Designing a nanobody against a protein of prophage PssSM-03

An arginine on a helix of the target, a protein from the gammaproteobacterial prophage PssSM-03, meets a glutamate and neighbouring tyrosines of the starting nanobody. Arginine offers a binder both a positive charge to pair with and a long side chain to lie against.

Target sequence: MSTVFDMDLFLTGVLTGSHTTRQRHLRQAKAIQTAIAERWQRDNPWTWQRKHLSWFLNHHLNQHTQSTRYYYLLTMQLLTRRLGKSWQFNL

Starting nanobody: QVQLVETGGGLVQPGGSLRLSCTASGFTYSDAYEYWVRQAPGKGLEWLSEISDDGGDISYADSVKGRFTISRDNAKNTLYLQMNSLQPDDTAVYFCAKEAPPSPQNLDARLYWGQGTQVTVSS

Modelled complex:
């Protein structure tokens, strides 16, 4: 959507690693953004709470493998770092 | 140690189709994201597509969306790229890549790469 919060710009300072790794994190962050926006109408990460990310991991991804959920957990760690939070999540 | 071998490249006329395969061997093959990447003559690497271990997360670069289809067969440890409507601009060496899952202490995933397979689209 043309009015969606710019996740690319938001994560520029925390994305590391190879191009392929950075693209996966960005794609996953955008999937998280879309899901939270659809559920709570919050596309801006600065408005997110721990419960939004916990819901994504434990309910939105409940049909995915543990490995896929682990990859999203790592992307959520980048998001919480960018937000300046110390949130922790369980698989 | 993971080894990746691409096959299926070759010479094809514009508008044609090719199916690339990437067969992996080693200890843990069904639990990581896999990718297709290409390098055209004189250019850098271009990410094309990714697929999660369970096949539930798939994405494509805009340049190939609608023409290329990524898939995987975990029973055969094989990643595929179906390429349709090929054009001369698709001429490149095509590589598959597979992540070693990163740790919470090091988010930078190590990639294992295949040797590449040449695709040439020319009349």
């Amino acid at each position: 959507m043309s009015t969606v919060f710019d996740m690319d710009l938001f994560l520029t300072g925390v994305l590391t690693g190879s191009h392929t790794t950075r693209q996966r994190h960005l794609r996953q962050a955008k999937a998280i953004q879309t899901a939270i926006a659809e559920r709570w109408q919050r596309d801006n990460p600065w408005t997110w709470q721990r419960k939004h990310l916990s819901w994504f991991l434990n309910h939105h991804l409940n049909q995915h493998t543990q490995s896929t959920r682990y990859y999203y957990l790592l992307t959520m760690q980048l998001l919480t770092r960018r937000l300046g939070k110390s949130w922790q999540f369980n698989l | 140690q993971v080894q990746l071998v691409e096959t299926g490249g070759g010479l094809v006329q514009p508008g044609g189709s090719l199916r690339l395969s990437c067969t992996a061997s080693g200890f843990t093959y069904s639990d990581a994201y896999e990718y297709w990447v290409r390098q055209a003559p004189g250019k850098g690497l271009e990410w094309l597509s990714e697929i999660s271990d369970d096949g539930g997360d798939i994405s494509y670069a805009d340049s190939v969306k609608g023409r290329f289809t990524i898939s995987r067969d975990n029973a055969k440890n094989t990643l595929y790229l179906q390429m349709n409507s090929l054009q001369p601009d698709d001429t490149a060496v095509y590589f598959c890549a597979k992540e070693a899952p990163p740790s919470p202490q090091n988010l930078d995933a190590r990639l294992y790469w295949g040797q590449g397979t040449q695709v040439t689209v020319s009349s």

Every structure and every verdict on binding here comes from calculation, with no experiment behind it. Residues are numbered sequentially along each chain, not by an antibody scheme.

That arginine is the target's Arg24, in a helical stretch with Thr20, Thr21, Arg27 and Gln28, just past a loop spanning Thr16 to Ser18. Another helical stretch presents Ser67, Thr68, Tyr71, Leu74 and Leu78. The nanobody reaches this surface with its binding loops, CDR1, CDR2 and CDR3. Each mutant is made from, and compared with, the best design so far, called the parent sequence.

1. What does Gln105Arg do, adding a positive charge at a CDR3 position that has no stable contact with the target? The mutation is predicted to be neutral, and the parent sequence stays. The arginine finds no lasting partner either, which probably explains the indifference.

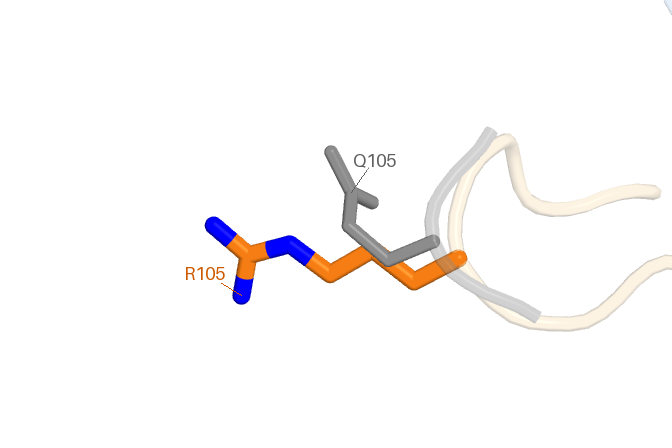
Gln105Arg has no target residue near enough to draw in these close-ups, where the old side chain is gray, the new one orange and target residues blue. These views use one predicted model apiece and draw its polar contacts as dashes; some don't hold up in repeat predictions, and the text doesn't count them.

2. Ser52 in CDR2 only grazes the target's Thr68, so how does Ser52Asn fare? This mutant scores above the parent sequence and replaces it. Asn52 hydrogen-bonds to Thr68, and the binder's Asp53 settles against target Thr65, although the binder's Asp54 gives up hydrogen bonds to His64, Thr68 and the Thr65 backbone. The amide seems to have a suitable reach for the threonine.

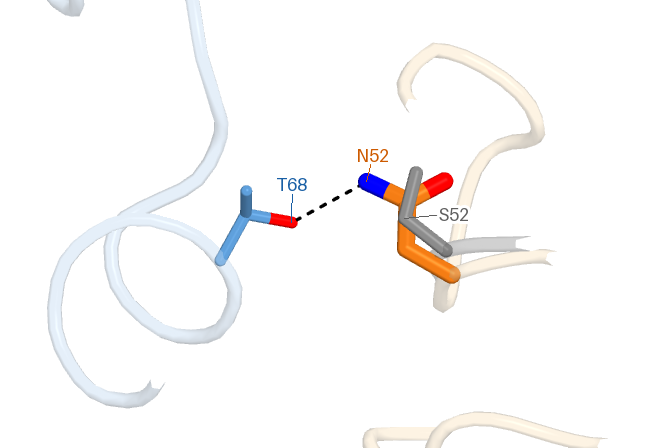
Ser52Asn is shown beside the target's Thr68.

3. Tyr33 in CDR1 lies against the target's Arg24 and Tyr71 and hydrogen-bonds to Gln28; what follows from Tyr33Leu? The mutant is a far poorer predicted binder and is set aside. The calculation cannot place it on the target with confidence. Leucine remains hydrophobic but has neither a flat ring nor a hydroxyl, and this partly aromatic, partly polar patch may need both.

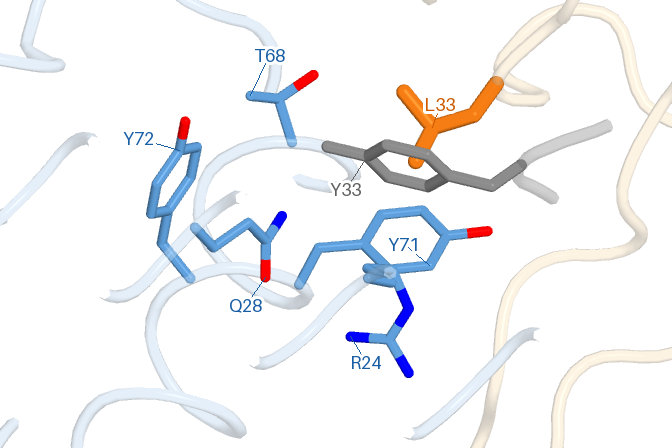
Tyr33Leu is shown among the target's Arg24, Gln28, Thr68, Tyr71 and Tyr72.

4. How does Asp31Tyr turn out, putting a ring where a CDR1 aspartate rests on the target's Ser67? It scores about level with the parent sequence and is not kept. Tyrosine rests on the same serine, suggesting that this contact depends little on charge or size.

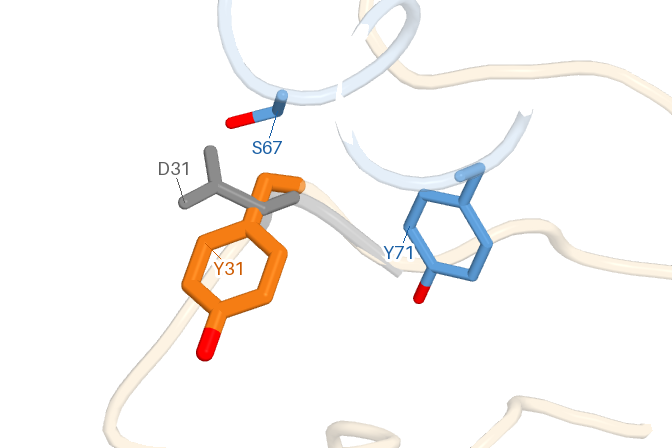
Asp31Tyr appears with the target's Ser67 and Tyr71.

5. Asp108 in CDR3 sits against the target's loop, hydrogen-bonding to Thr16 and the backbone of Gly17. What comes of Asp108Thr? It is strongly disfavored by the calculation, so aspartate stays. No reliable bound arrangement emerges. Threonine is shorter, branched and uncharged, and probably cannot accept hydrogen bonds from the loop as the carboxylate does.

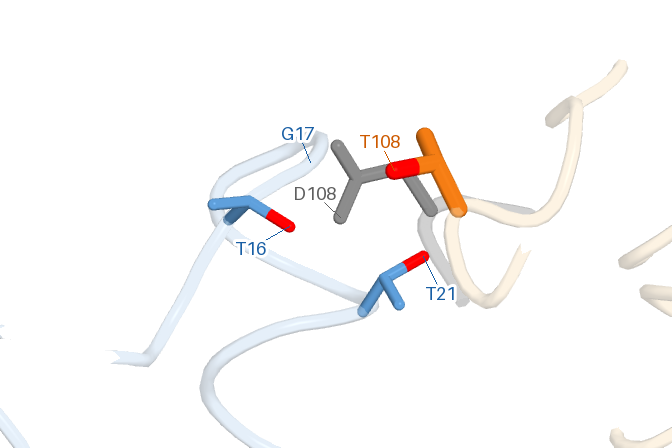
Asp108Thr is drawn with the target's Thr16, Gly17 and Thr21.

6. What is the effect of Glu99Tyr, where a CDR3 glutamate leans on the target's Arg24 and forms a salt bridge with it? The mutant scores far below the parent sequence and is dropped. Its placement is too uncertain for contacts to be read. A ring can stack on arginine in principle, but here it apparently cannot stand in for a negative charge.

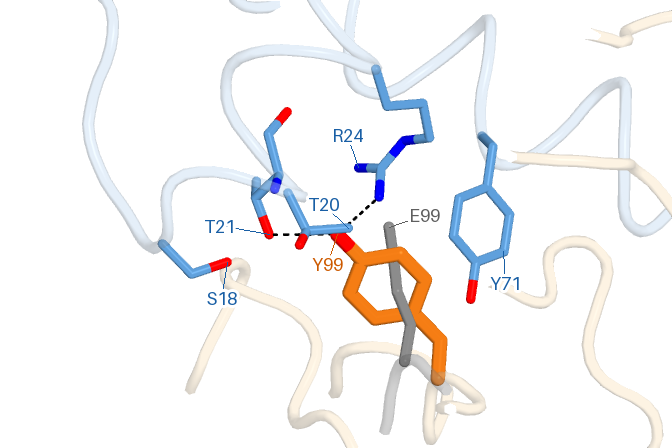
Glu99Tyr is shown with the target's Ser18, Thr20, Thr21, Arg24 and Tyr71.

7. Tyr35 in CDR1 touches the target's Thr20; how does the larger ring of Tyr35Trp compare? It underperforms in silico, and tyrosine is retained. The modelled complex is not dependable, so any reason is tentative, but tryptophan may be too broad for the space beside Thr20.

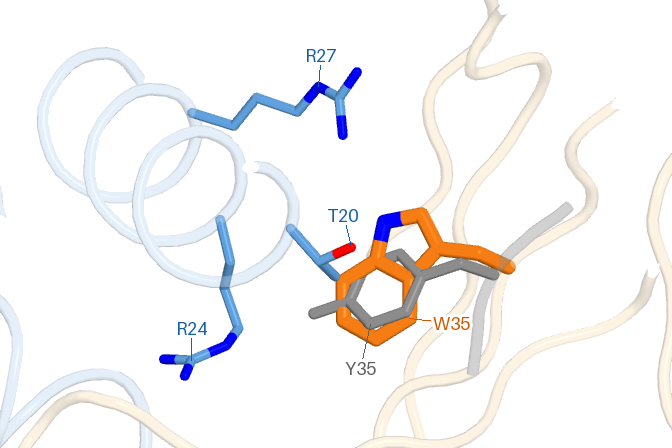
Tyr35Trp appears alongside the target's Thr20, Arg24 and Arg27.

8. Pro102 in CDR3 nestles against the target's Tyr71 and Leu74, so what does Pro102Tyr bring? The mutation is predicted to be deleterious and is left behind. Tyrosine hydrogen-bonds to target Arg24 and contacts Tyr70 and Leu74. Meanwhile, the binder's Glu99 loses its packing against Arg24, and its Leu107 leaves target Leu74 and Leu78. The new contacts seem to cost more than they return, perhaps because the loop shifts without its proline.

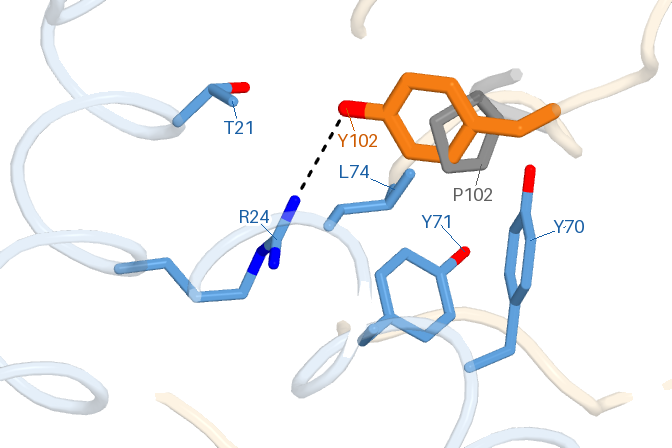
Pro102Tyr is drawn among the target's Thr21, Arg24, Tyr70, Tyr71 and Leu74.

9. What happens with Ser59Arg, at a CDR2 serine that just brushes the target's Arg27? The calculation finds little difference, and serine stays. The new arginine lies along Arg27, bringing like charges close together. Added packing and electrostatic repulsion may roughly cancel.

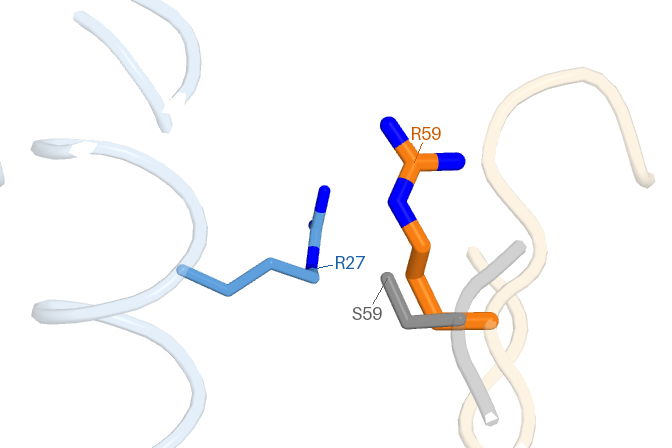
Ser59Arg is shown next to the target's Arg27.

10. Glu34 in CDR1 makes no consistent contact with the target; how does Glu34Met perform? It outperforms the parent sequence in silico and is carried forward. Methionine has no regular target partner either, but contacts change elsewhere. The binder's framework Trp47 now meets target Thr20, its Glu50 meets Arg24 and its Asp53 meets Ser67. In exchange, binder Asp31 loses its packing against Ser67, and binder Asp57 lets go of Tyr72. This position usually points into the nanobody core, so a hydrophobic residue may support the surrounding surface better than a charge does.

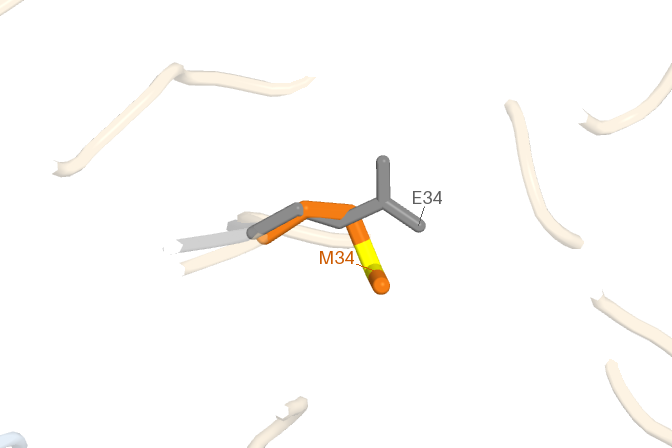
Glu34Met is shown with no target residue close enough to draw.

11. What does Tyr29Phe change, removing a hydroxyl from a CDR1 residue with no lasting hold on the target? The mutant is about as good a predicted binder as the parent sequence, which is retained. Phenylalanine likewise stays out of the interface, so the hydroxyl appears to matter little.

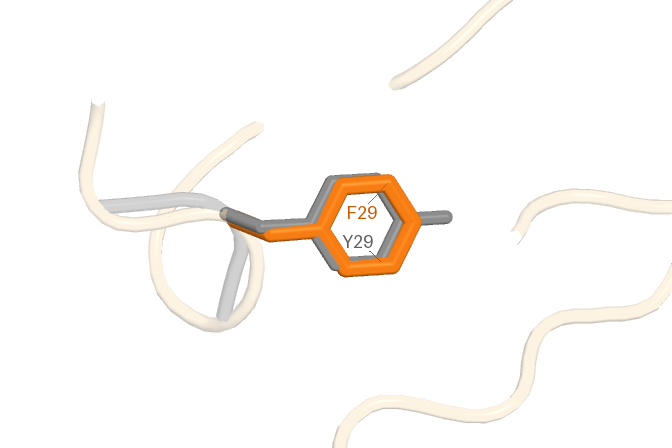
Tyr29Phe appears without any target residue in drawing range.

12. Asn52 in CDR2 hydrogen-bonds to the target's Thr68. How does Asn52Gln fare, with the same amide set a carbon farther out? It underperforms by a wide margin in silico, and asparagine stays. Glutamine only skims target Thr68 and Tyr72, while packing is lost between binder Glu50 and Arg24 and between binder Asp53 and Thr65. The binder's Tyr33 backbone gains a hydrogen bond to target Tyr71, and its Asp31 bonds to Ser67 by side chain instead of backbone. The likely lesson is that a polar group must sit at the proper distance from its partner.

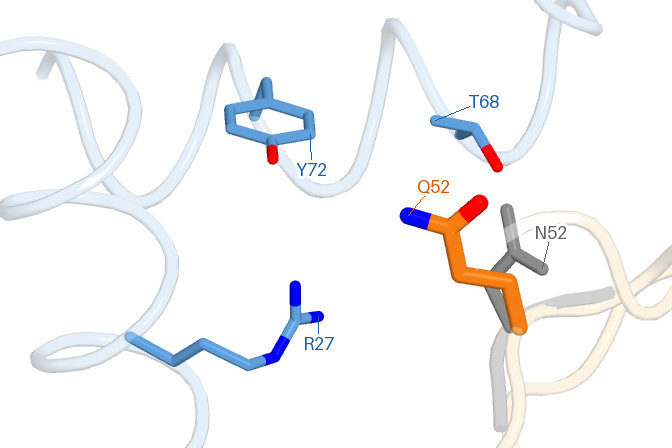
Asn52Gln is drawn with the target's Arg27, Thr68 and Tyr72.

13. Glu99 in CDR3 now hydrogen-bonds to the target's Thr21 and forms a salt bridge with Arg24, lying against both. What does the charge reversal Glu99Arg do? It is predicted to be strongly deleterious and is discarded. Arginine hydrogen-bonds to target Ser18, Thr20 and Thr21, but the salt bridge is gone. In the binder, Asp108 moves from target Thr16 to Ser18, Trp47 picks up target His19, and the Leu107 backbone loses its bond to target His25. Together with Glu99Tyr, this suggests that Arg24 needs an acidic partner here.

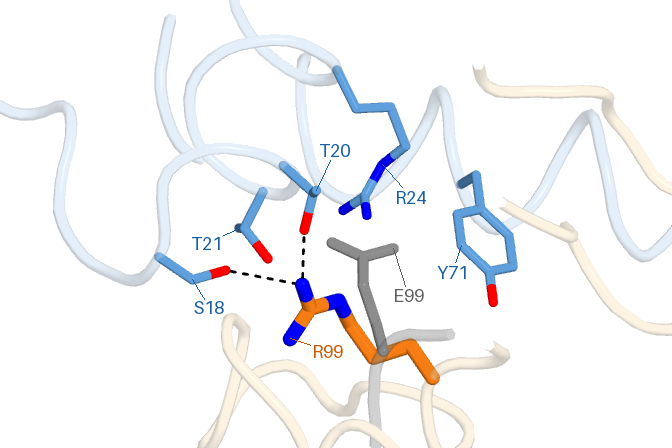
Glu99Arg appears among the target's Ser18, Thr20, Thr21, Arg24 and Tyr71.

14. What results from Gly55Ser, which adds a small side chain to a CDR2 glycine with no settled target contact? The mutation is neither favored nor disfavored by the calculation, and glycine remains. Serine does not engage the target either, and the loop presumably tolerates the reduced flexibility.

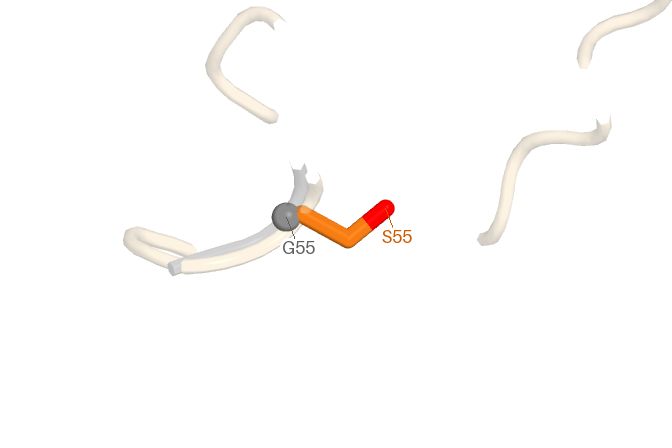
Gly55Ser is pictured with no target residue near enough to include.

15. Pro101 in CDR3 has no persistent partner on the target; what does Pro101Phe do? The mutant is a better predicted binder and becomes the parent sequence. Phenylalanine makes no stable target contact, though the binder's Tyr33 backbone gains a hydrogen bond to target Tyr71. That bond also appears with the disfavored Asn52Gln, so the contacts alone do not explain the gain. An effect on the shape of CDR3 is possible.

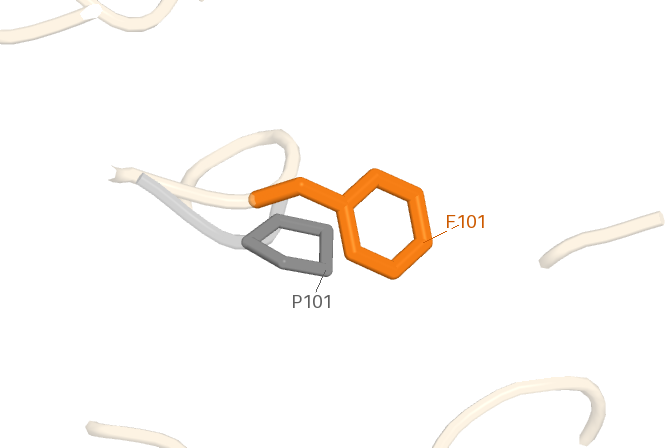
Pro101Phe is shown with the target too distant to draw.

16. Leu111 in CDR3 rests on the target's Ser18 and Thr20, so how does Leu111Phe compare? It scores far below the parent sequence, and leucine is kept. Phenylalanine touches the same residues, but the binder's Glu99 loses its packing against target Thr21 and Arg24, and its Tyr33 loses the backbone bond to Tyr71. The rigid, larger ring may push neighbouring parts of the interface out of position.

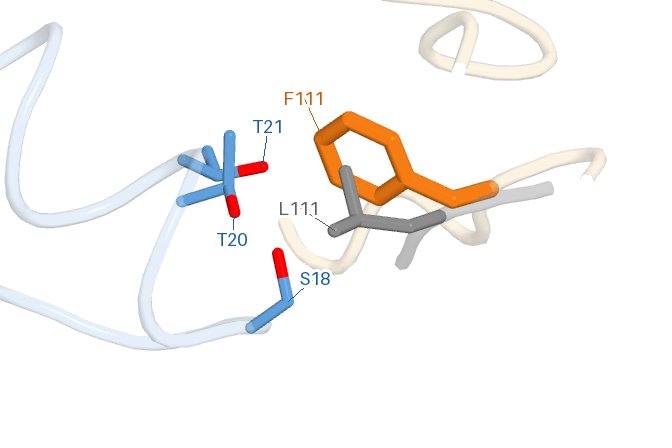
Leu111Phe is drawn beside the target's Ser18, Thr20 and Thr21.

17. What does Gln105Arg do in the present parent sequence, where this CDR3 glutamine still lacks a regular target contact? It is again predicted to be neutral and is not adopted. Arginine remains unpartnered, suggesting that the intervening mutations have not drawn this position into the interface.

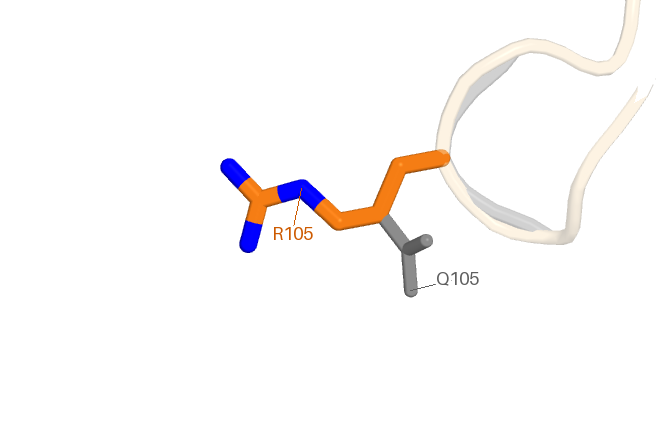
Gln105Arg appears with no target residue close enough to show.

The best design carries Glu34Met/Ser52Asn/Pro101Phe. It is a far better predicted binder than the starting nanobody, and its interface is modelled with confidence.

Final sequence: QVQLVETGGGLVQPGGSLRLSCTASGFTYSDAYMYWVRQAPGKGLEWLSEINDDGGDISYADSVKGRFTISRDNAKNTLYLQMNSLQPDDTAVYFCAKEAFPSPQNLDARLYWGQGTQVTVSS

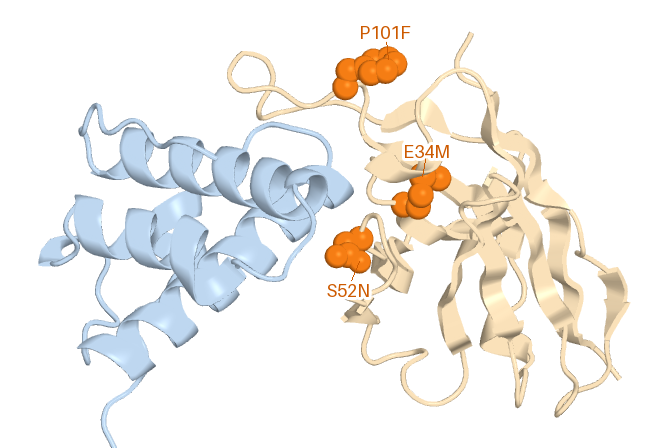
The whole final complex shows the target in pale blue and the binder in pale orange, with side chains that differ from the start as orange spheres.

The predictions favor a binder that meets the target's arginines with acids, Glu99 for Arg24 and Glu50 for Arg27, although only Glu99 is tested by mutation. Around them they favor tyrosines: binder Tyr33 against target Arg24, Gln28 and Tyr71, and binder Tyr35 against Thr20. The polar patches suit short hydrogen-bonding side chains, with binder Asn52 at Thr68 and binder Asp108 at Thr16 and Gly17. In CDR3, compact nonpolar residues do the packing, with Pro102 on target Tyr71, the untested Leu107 on Leu74 and Leu78, and Leu111 on Ser18 and Thr20. Away from direct contact, the binder's hydrophobic Met34 and Phe101 are favored, probably for how they shape the nanobody itself.

The calculation argues against removing the acids at binder positions 99 and 108, trading the ring at 33 for leucine, lengthening the amide at 52, or putting bulkier aromatics at 35, 102 and 111. The mutations tried at 29, 31, 55, 59 and 105 make little predicted difference. On this target, the predictions favor side chains that fit their own spot while preserving the contacts around Arg24.